The target is a DUF1878 domain-containing protein from Bacilli, modelled as this chain: MLRLKSEELITLLYHLSIMRKPFKKGIKKKHSKAEVKDFVATYQSILDKLEEVDQEAELHEINLENDEIELLRSFLPWYIGELEAEINEEQQQGLDILKTINHMLLIPA
The starting binder is a nanobody with this sequence: EVQLVESGGGLVQAGESLRLSCAASGSTGFYRSMGWYRQPPGKQREGVAAIIYGIAADYAESVKGRFAISKANAKNTVYLQMNSLRPEDTAVYYCKVEKRRNDYWGQGTQVTVSS

In silico complex, binder last:
């Protein structure tokens, strides 16, 4: 179970949303058509779960399936690396938040 | 299921300002985008401004620097601040909300800018 503050949730949701098409393009290079379809569905399921939370809550409990957790464990280290290649103080808070979420995913539930 | 309440608009002179408001209800989750399209007389509807998850704003070139979209304190509410209005800004302005790949449109608000 992933527990996110509202700022952490919206940060993750935003970055996953803007990276949906680049993610699909990247996995097409390495995977079969059937595997790509499954990864895209898993990615979309994560987005749907993040979008459907109660906005009024201060802490959000997100029940991710094992394949969703594994997708995030693969995606976030790569994406954090891409962001670190850019020098931008306004993006630093978002980057620190993504690093915090990535650390959460390394801790078994 | 999503309901939109639009307000603002009216008749103003060139150089003046207006602020449009759009409030969405009927869903508890986050909206992917909220924004505005406009339809000038005799022309096709065109995008004006949108804000993505309350974080990132995008603008049509014709309004950059004059219009600002922002998230209001009220839940699921956005404002379009329209400054330095021109006669060519005359149009029906439609709020557009995107949620789960569905688009929801307001009834439209007339903005008329006289020279």
All structures and binding outcomes described here were computed by models; none was measured in an experiment.

The T28R/I52L variant, edited in CDR1 and CDR2, was predicted to bind more strongly than the starting design, so it became the parent. T28 had made only a backbone hydrogen bond to target Q55, whereas R28 packed against V53 and D54. L52 kept the contact of I52 with Y14. A positive side chain beside acidic D54 may have helped, but the two edits were not separated.

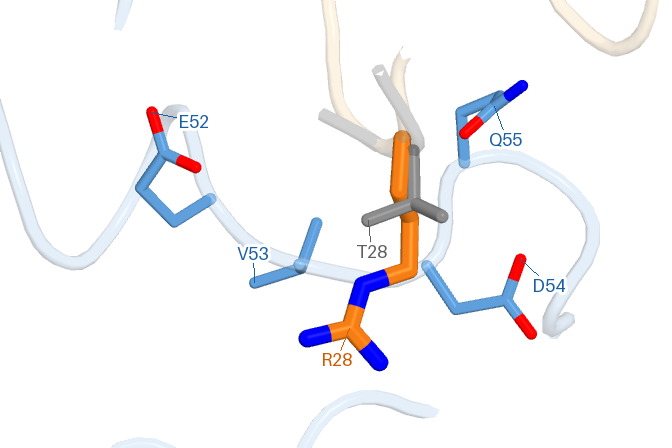
T28R, with the old side chain in gray, the new one in orange and target residues E52, V53, D54 and Q55 in blue. Each close-up shows one of several predicted models, with close polar atoms joined by dashes; only those that persist from model to model count as bonds in the text.

G29N/Y53L was predicted to leave the nanobody a much weaker binder, and the parent was kept. In the parent, the backbone of G29 (CDR1) hydrogen-bonded to V53 and Q55, while Y53 (CDR2) packed on I10, L13, Y14 and S17 and hydrogen-bonded to E51. The variant had no reliable modelled placement. Leucine has neither the ring nor the hydroxyl of tyrosine, a likely part of the loss.

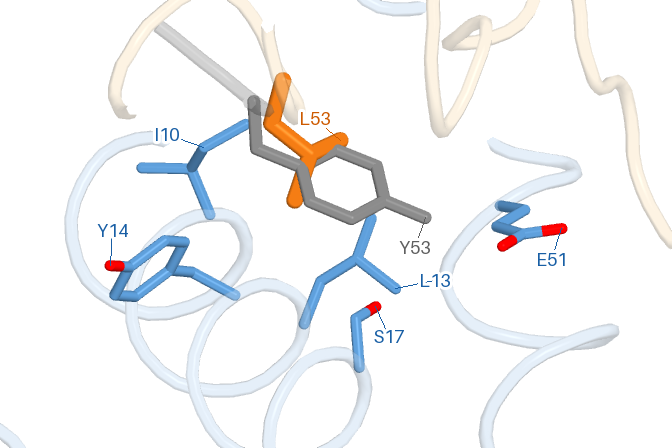
Y53L, shown with target residues I10, L13, Y14, S17 and E51.

With R28E/L52I, the predicted affinity of the design for the target fell, and the parent stayed in place. R28 had packed on V53 and D54, and L52 on Y14; neither new contact could be modelled with confidence. Glutamate reverses the charge next to an acidic residue, so repulsion is a plausible cause, although the share owed to L52I is unknown.

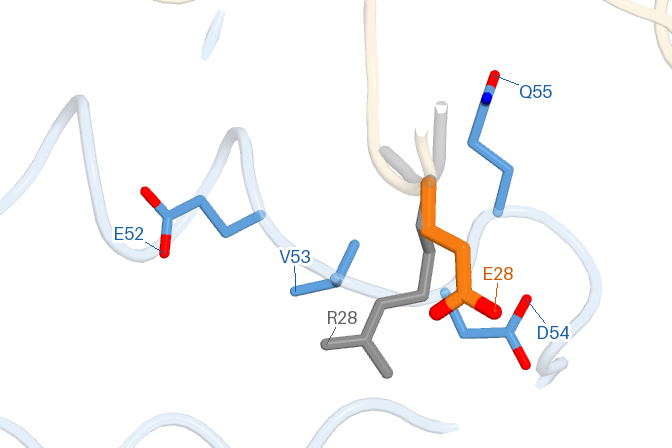
R28E, shown with target residues E52, V53, D54 and Q55.

Introducing Y53F/I55W, two CDR2 edits, was predicted to decrease affinity for the target sharply, and the parent was retained. Phenylalanine keeps the aromatic ring of Y53 but not the hydroxyl, and so cannot replace its hydrogen bond to E51. I55 had packed on I10 and Y14, where tryptophan is much bulkier. No dependable pose emerged to show which change mattered more.

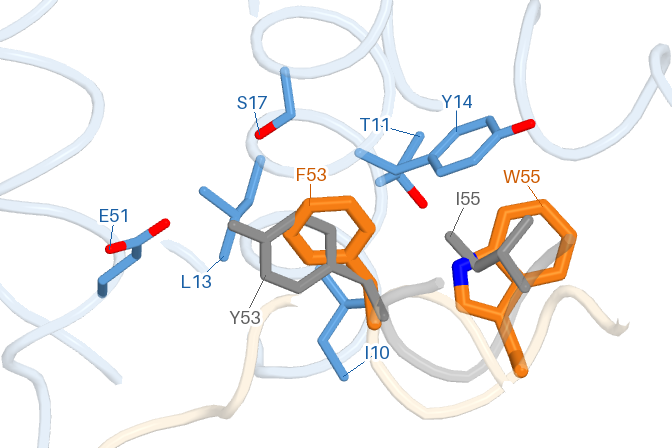
Y53F and I55W, shown with target residues I10, T11, L13, Y14, S17 and E51.

If R32I/Y53L were introduced into the parent, binding would be expected to weaken, so this design was not carried forward. R32 (CDR1) had hydrogen-bonded to S17, and Y53 had joined apolar packing to a hydrogen bond with E51. Both replacements are purely hydrocarbon side chains that cannot form such polar contacts, which probably contributed. The variant's own interface was not resolved.

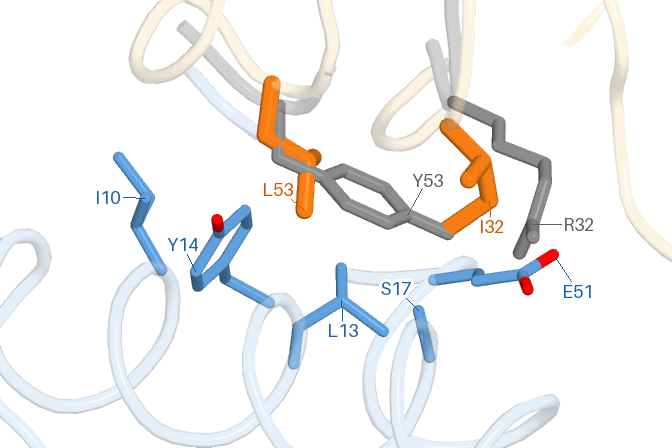
R32I and Y53L, shown with target residues I10, L13, Y14, S17 and E51.

The G29N/R100N variant was predicted to bind less strongly than the parent, which remained in use. N29 gained contacts: its side chain hydrogen-bonded to the backbone of E52 and V53, and its own backbone kept the bond to Q55. In CDR3, however, N100 lost the salt bridge of R100 with E52 and made only slight contact there, and the K99 salt bridge with E52 also disappeared. Loss of positive charge facing E52 may have outweighed the gains.

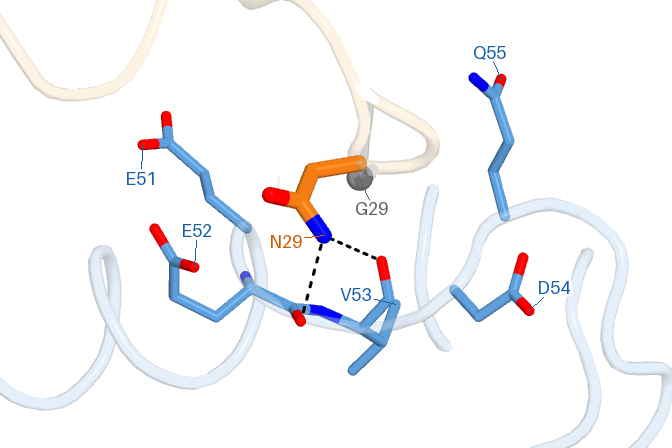
G29N, shown with target residues E51, E52, V53, D54 and Q55.

F30T/L52I was predicted to leave the nanobody a far weaker binder, and the parent did not change. F30 (CDR1) had packed on L9, I10, L13, V53 and Q55, with a backbone hydrogen bond to E51. Threonine is smaller and more polar, so it probably filled this largely apolar patch poorly. L52I accompanied it, and the variant's contacts could not be assigned.

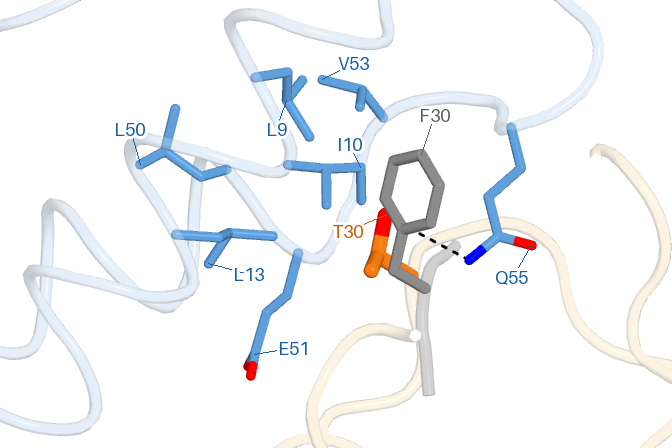
F30T, shown with target residues L9, I10, L13, L50, E51, V53 and Q55.

With G29F/Y53F, the predicted affinity for the target fell, and the parent was kept. The edits placed a large aromatic side chain where glycine had none and removed the hydroxyl of Y53, a residue that had hydrogen-bonded to E51. Either could have done harm; without a trustworthy pose, the contacts do not say which.

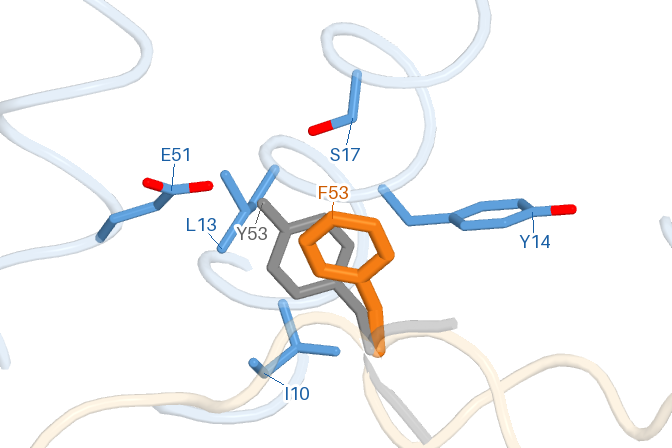
Y53F, shown with target residues I10, L13, Y14, S17 and E51.

Introducing F30I/N102G was predicted to leave affinity for the target about unchanged, and the parent was retained. I30 kept the packing of F30 on L9, I10, L13, V53 and Q55, added E51, and preserved the backbone bond to E51. Isoleucine is also apolar, which may explain the tolerance. Position 102, in CDR3, had no steady target contact with either residue. Elsewhere, K99 lost its salt bridge with E52, while R32 gained one with E51.

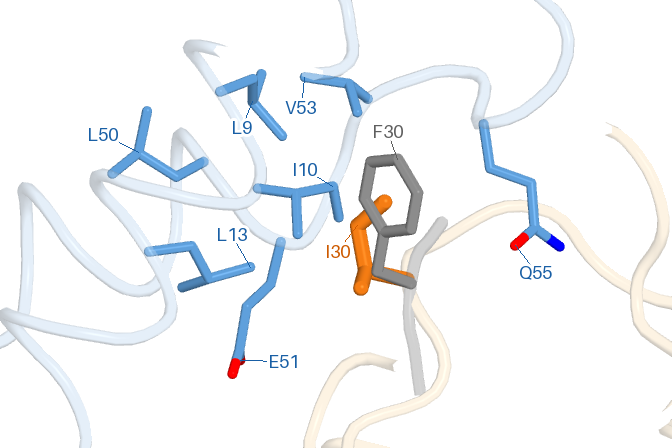
F30I, shown with target residues L9, I10, L13, L50, E51, V53 and Q55.

If F30I/A56K were introduced into the parent, binding would be expected to improve, and this design became the new parent. I30 packed on I10, L13, E51, V53 and Q55 and kept the backbone bond to E51. K56 (CDR2) packed on Y14, as A56 had. The longer lysine may have covered Y14 better, but the listed contacts are alike and do not isolate its effect. N76 also regained a hydrogen bond to Q55, whereas K99 lost its salt bridge with E52.

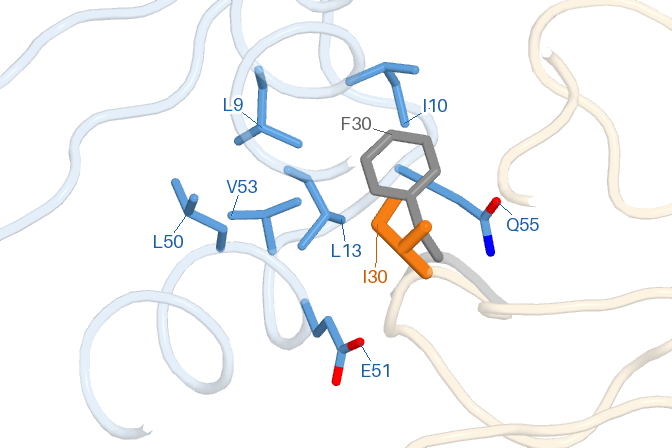
F30I, shown with target residues L9, I10, L13, L50, E51, V53 and Q55.

The R32D/R101G variant was predicted to bind far less strongly than this parent, which stayed in place. R32 had hydrogen-bonded to S17, and R101 (CDR3) had made light contact with Q44 and D48. The edits removed two positive charges and added a negative one near an acidic surface, so unfavorable electrostatics are a reasonable inference. No firm pose was available to divide the effect.

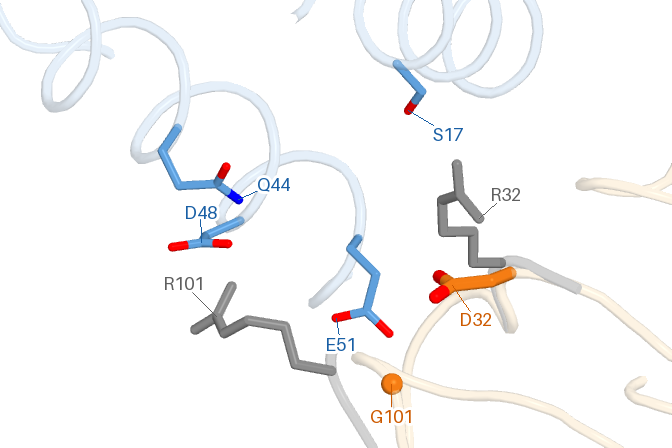
R32D and R101G, shown with target residues S17, Q44, D48 and E51.

R28L/R100G was predicted to leave the nanobody a much weaker binder, and the parent was kept. R28 had packed on D54, while R100 had packed on E52 and formed a salt bridge with it. Neither leucine nor glycine carries a charge to offer these acids, a likely shared cause of the loss. The model gave no confident interface for the pair.

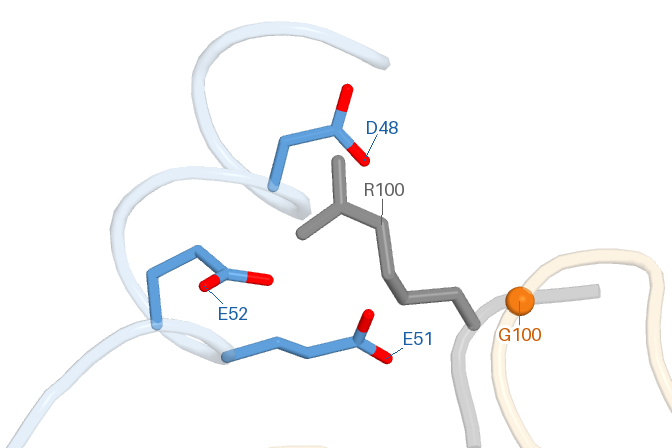
R100G laid onto the earlier design's pose, with target residues D48, E51 and E52.

With G29R/K99T, the predicted affinity for the target rose, and the design became the parent. G29 had made only light contacts. The side chain of R29 hydrogen-bonded to the backbone of E52 and V53 and packed on E52, while its backbone bonded to Q55. Position 99 had no steady contact before or after. R32 gained a salt bridge with E51, although I30 lost its backbone bond there. The new polar contacts of R29 are the likeliest reason.

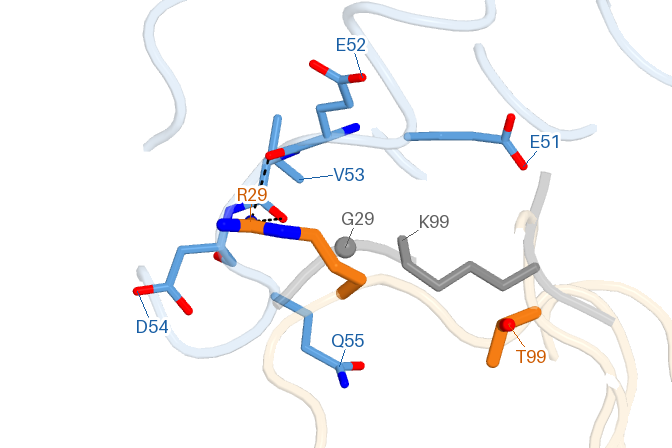
G29R and K99T, shown with target residues E51, E52, V53, D54 and Q55.

Introducing Y31I/T99Q was predicted to leave affinity about where it was, and the parent was not replaced. Residue 31 (CDR1) touched Q55 only lightly as either tyrosine or isoleucine, and residue 99 had no steady target contact in either form. Such peripheral positions would be expected to matter little. Added packing of I30 and R32 on E51 brought no clear predicted benefit.

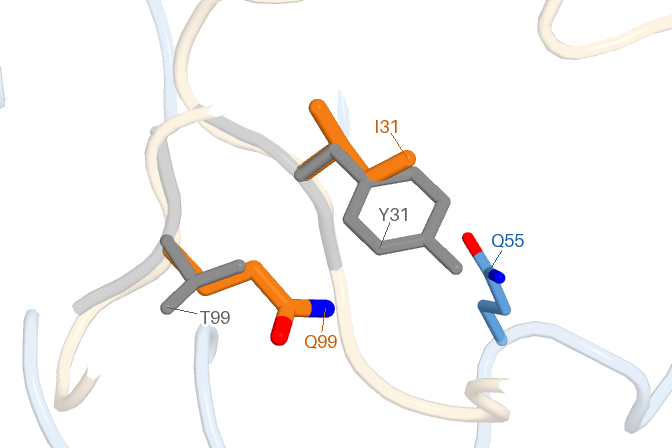
Y31I and T99Q, shown with target residue Q55.

If R28K/I30F/K56P were introduced into the parent, binding would be expected to weaken greatly, so the parent was kept. R28 had formed salt bridges with D54 and E56, I30 had packed on I10, L13 and V53, and K56 had packed on Y14. Lysine preserves the charge at 28 and phenylalanine was the original residue at 30, which makes proline a suspect. With no reliable pose, that remains unproven.

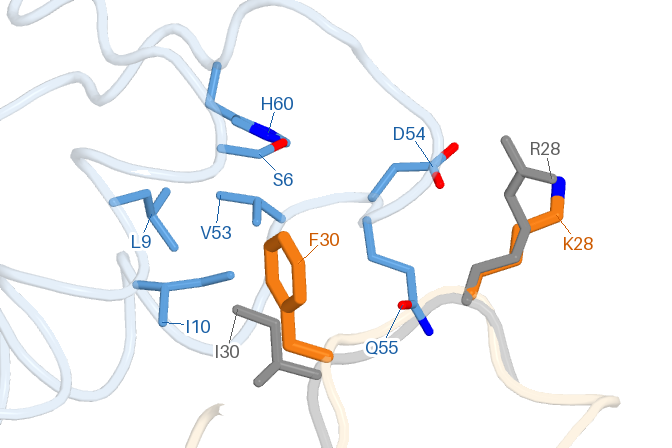
R28K and I30F, shown with target residues S6, L9, I10, V53, D54, Q55 and H60.

The R29K/R100I variant was predicted to bind far less strongly than the parent, which was left unchanged. K29 formed a salt bridge with E52 but lost the side-chain hydrogen bonds of R29 to the backbone of E52 and V53, along with the backbone bond to Q55. I100 packed on E51 and made a backbone bond to it, but gave up the salt bridges of R100 with D48 and E52. Losing that charge was probably costly, even though R101 gained a salt bridge with D48.

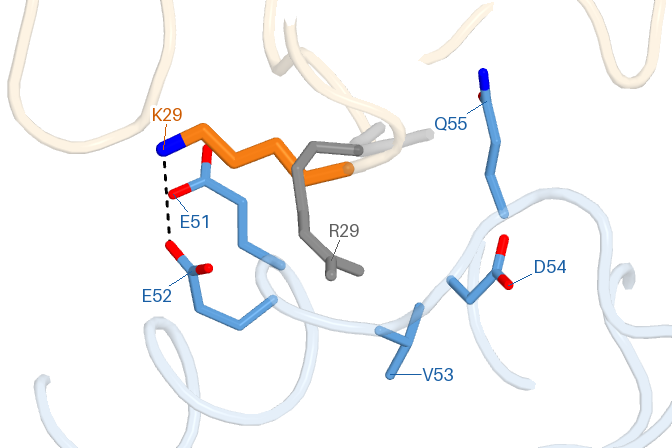
R29K, shown with target residues E51, E52, V53, D54 and Q55.

R29H/R100H was predicted to leave the nanobody a weaker binder, and the parent was retained. H29 kept only the backbone bond to Q55. H100 packed on E51 and E52 and hydrogen-bonded to E52, but made neither of the salt bridges of R100. Histidine is often uncharged near neutral pH, so it may be a poor substitute for arginine here. A new salt bridge from R101 to E52 did not offset the predicted loss.

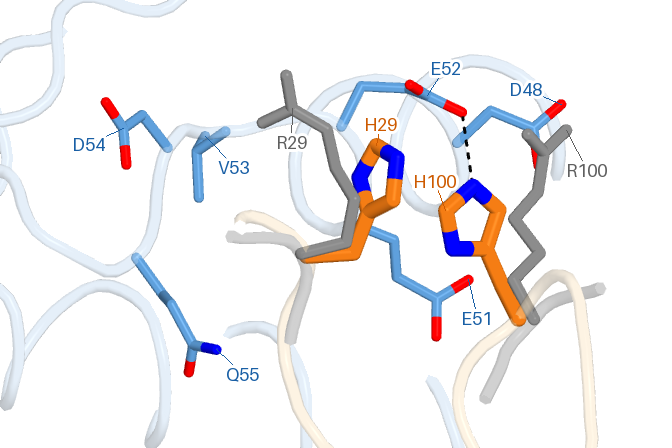
R29H and R100H, shown with target residues D48, E51, E52, V53, D54 and Q55.

With T99Q/R100K/N102G, all in CDR3, the predicted affinity for the target rose, and the design became the parent. K100 retained the salt bridges with D48 and E52 and the packing on E51. Positions 99 and 102 still had no steady target contact. Lysine keeps the positive charge, which may explain why the contacts survived but not why the prediction improved. R32 also packed on E51, a small change that does not settle the matter.

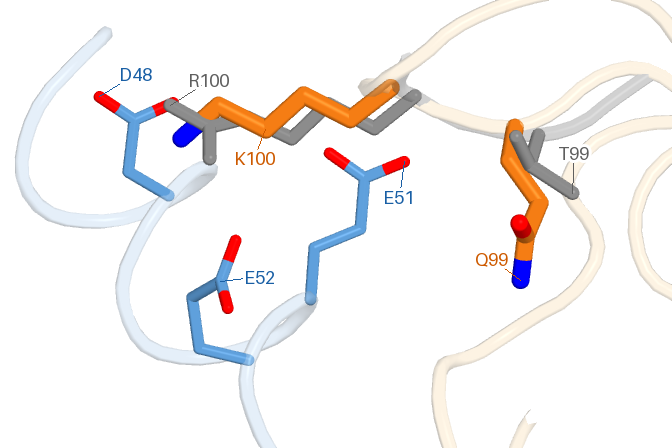
T99Q and R100K, shown with target residues D48, E51 and E52.

Introducing R29I/R32L was predicted to decrease affinity for the target greatly, and the parent was kept. I29 had no steady contact, and L32 touched Q55 only lightly, replacing the hydrogen bonds of R29 and the salt bridge of R32 with E51. The binder also shifted on the target, and R28 lost its salt bridge with D54. Removing two charged side chains from an acidic surface probably contributed.

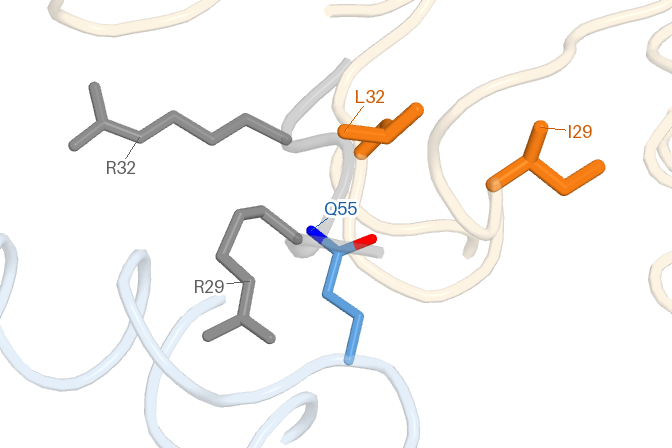
R29I and R32L, with the old binder laid onto the new pose and target residue Q55 shown.

The best design overall was therefore the T99Q/R100K/N102G variant, predicted to bind far more strongly than the starting nanobody: EVQLVESGGGLVQAGESLRLSCAASGSRRIYRSMGWYRQPPGKQREGVAAILYGIKADYAESVKGRFAISKANAKNTVYLQMNSLRPEDTAVYYCKVEQKRGDYWGQGTQVTVSS

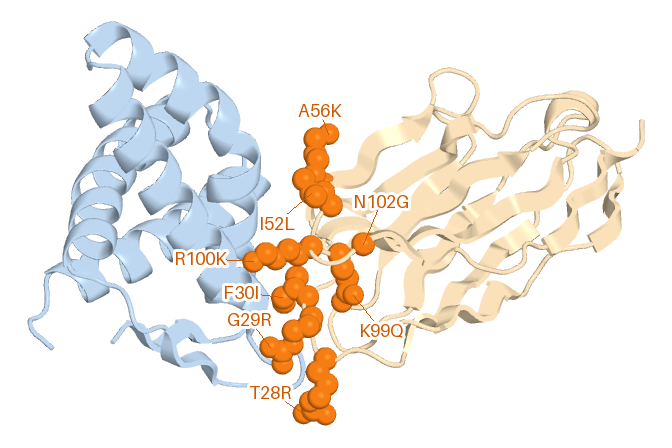
The whole final complex, with the target in pale blue, the binder in pale orange and the side chains that differ from the start as orange spheres.

The predictions favor a binder that combines positive charge with a compact apolar contact. The target presents acidic D48, E51, E52, D54 and E56 beside a patch containing I10, L13, Y14 and V53. On the binder, arginine at 28, 29 and 32 and lysine at 100 suit the acidic side. Arginine also served at 100, but asparagine, glycine, isoleucine and histidine there all appeared in designs predicted to be weaker. At 29, the favored arginine reached the backbone of E52 and V53; asparagine, phenylalanine, lysine, histidine and isoleucine all accompanied predicted losses. Every replacement of R32 did too.

For the apolar patch, the predictions favor isoleucine or phenylalanine at 30, leucine at 52, isoleucine at 55 and lysine packed on Y14 at 56. Y53 is best left as tyrosine: leucine and phenylalanine each appeared twice, always in designs predicted to be weaker. Positions 31, 99 and 102 looked more tolerant and made little or no steady contact. The changes to avoid are negative charge at 28 or 32, loss of positive charge at 100, and a small polar side chain at 30. Because every design combined edits, these preferences are better supported as patterns than as the separate worth of any one residue.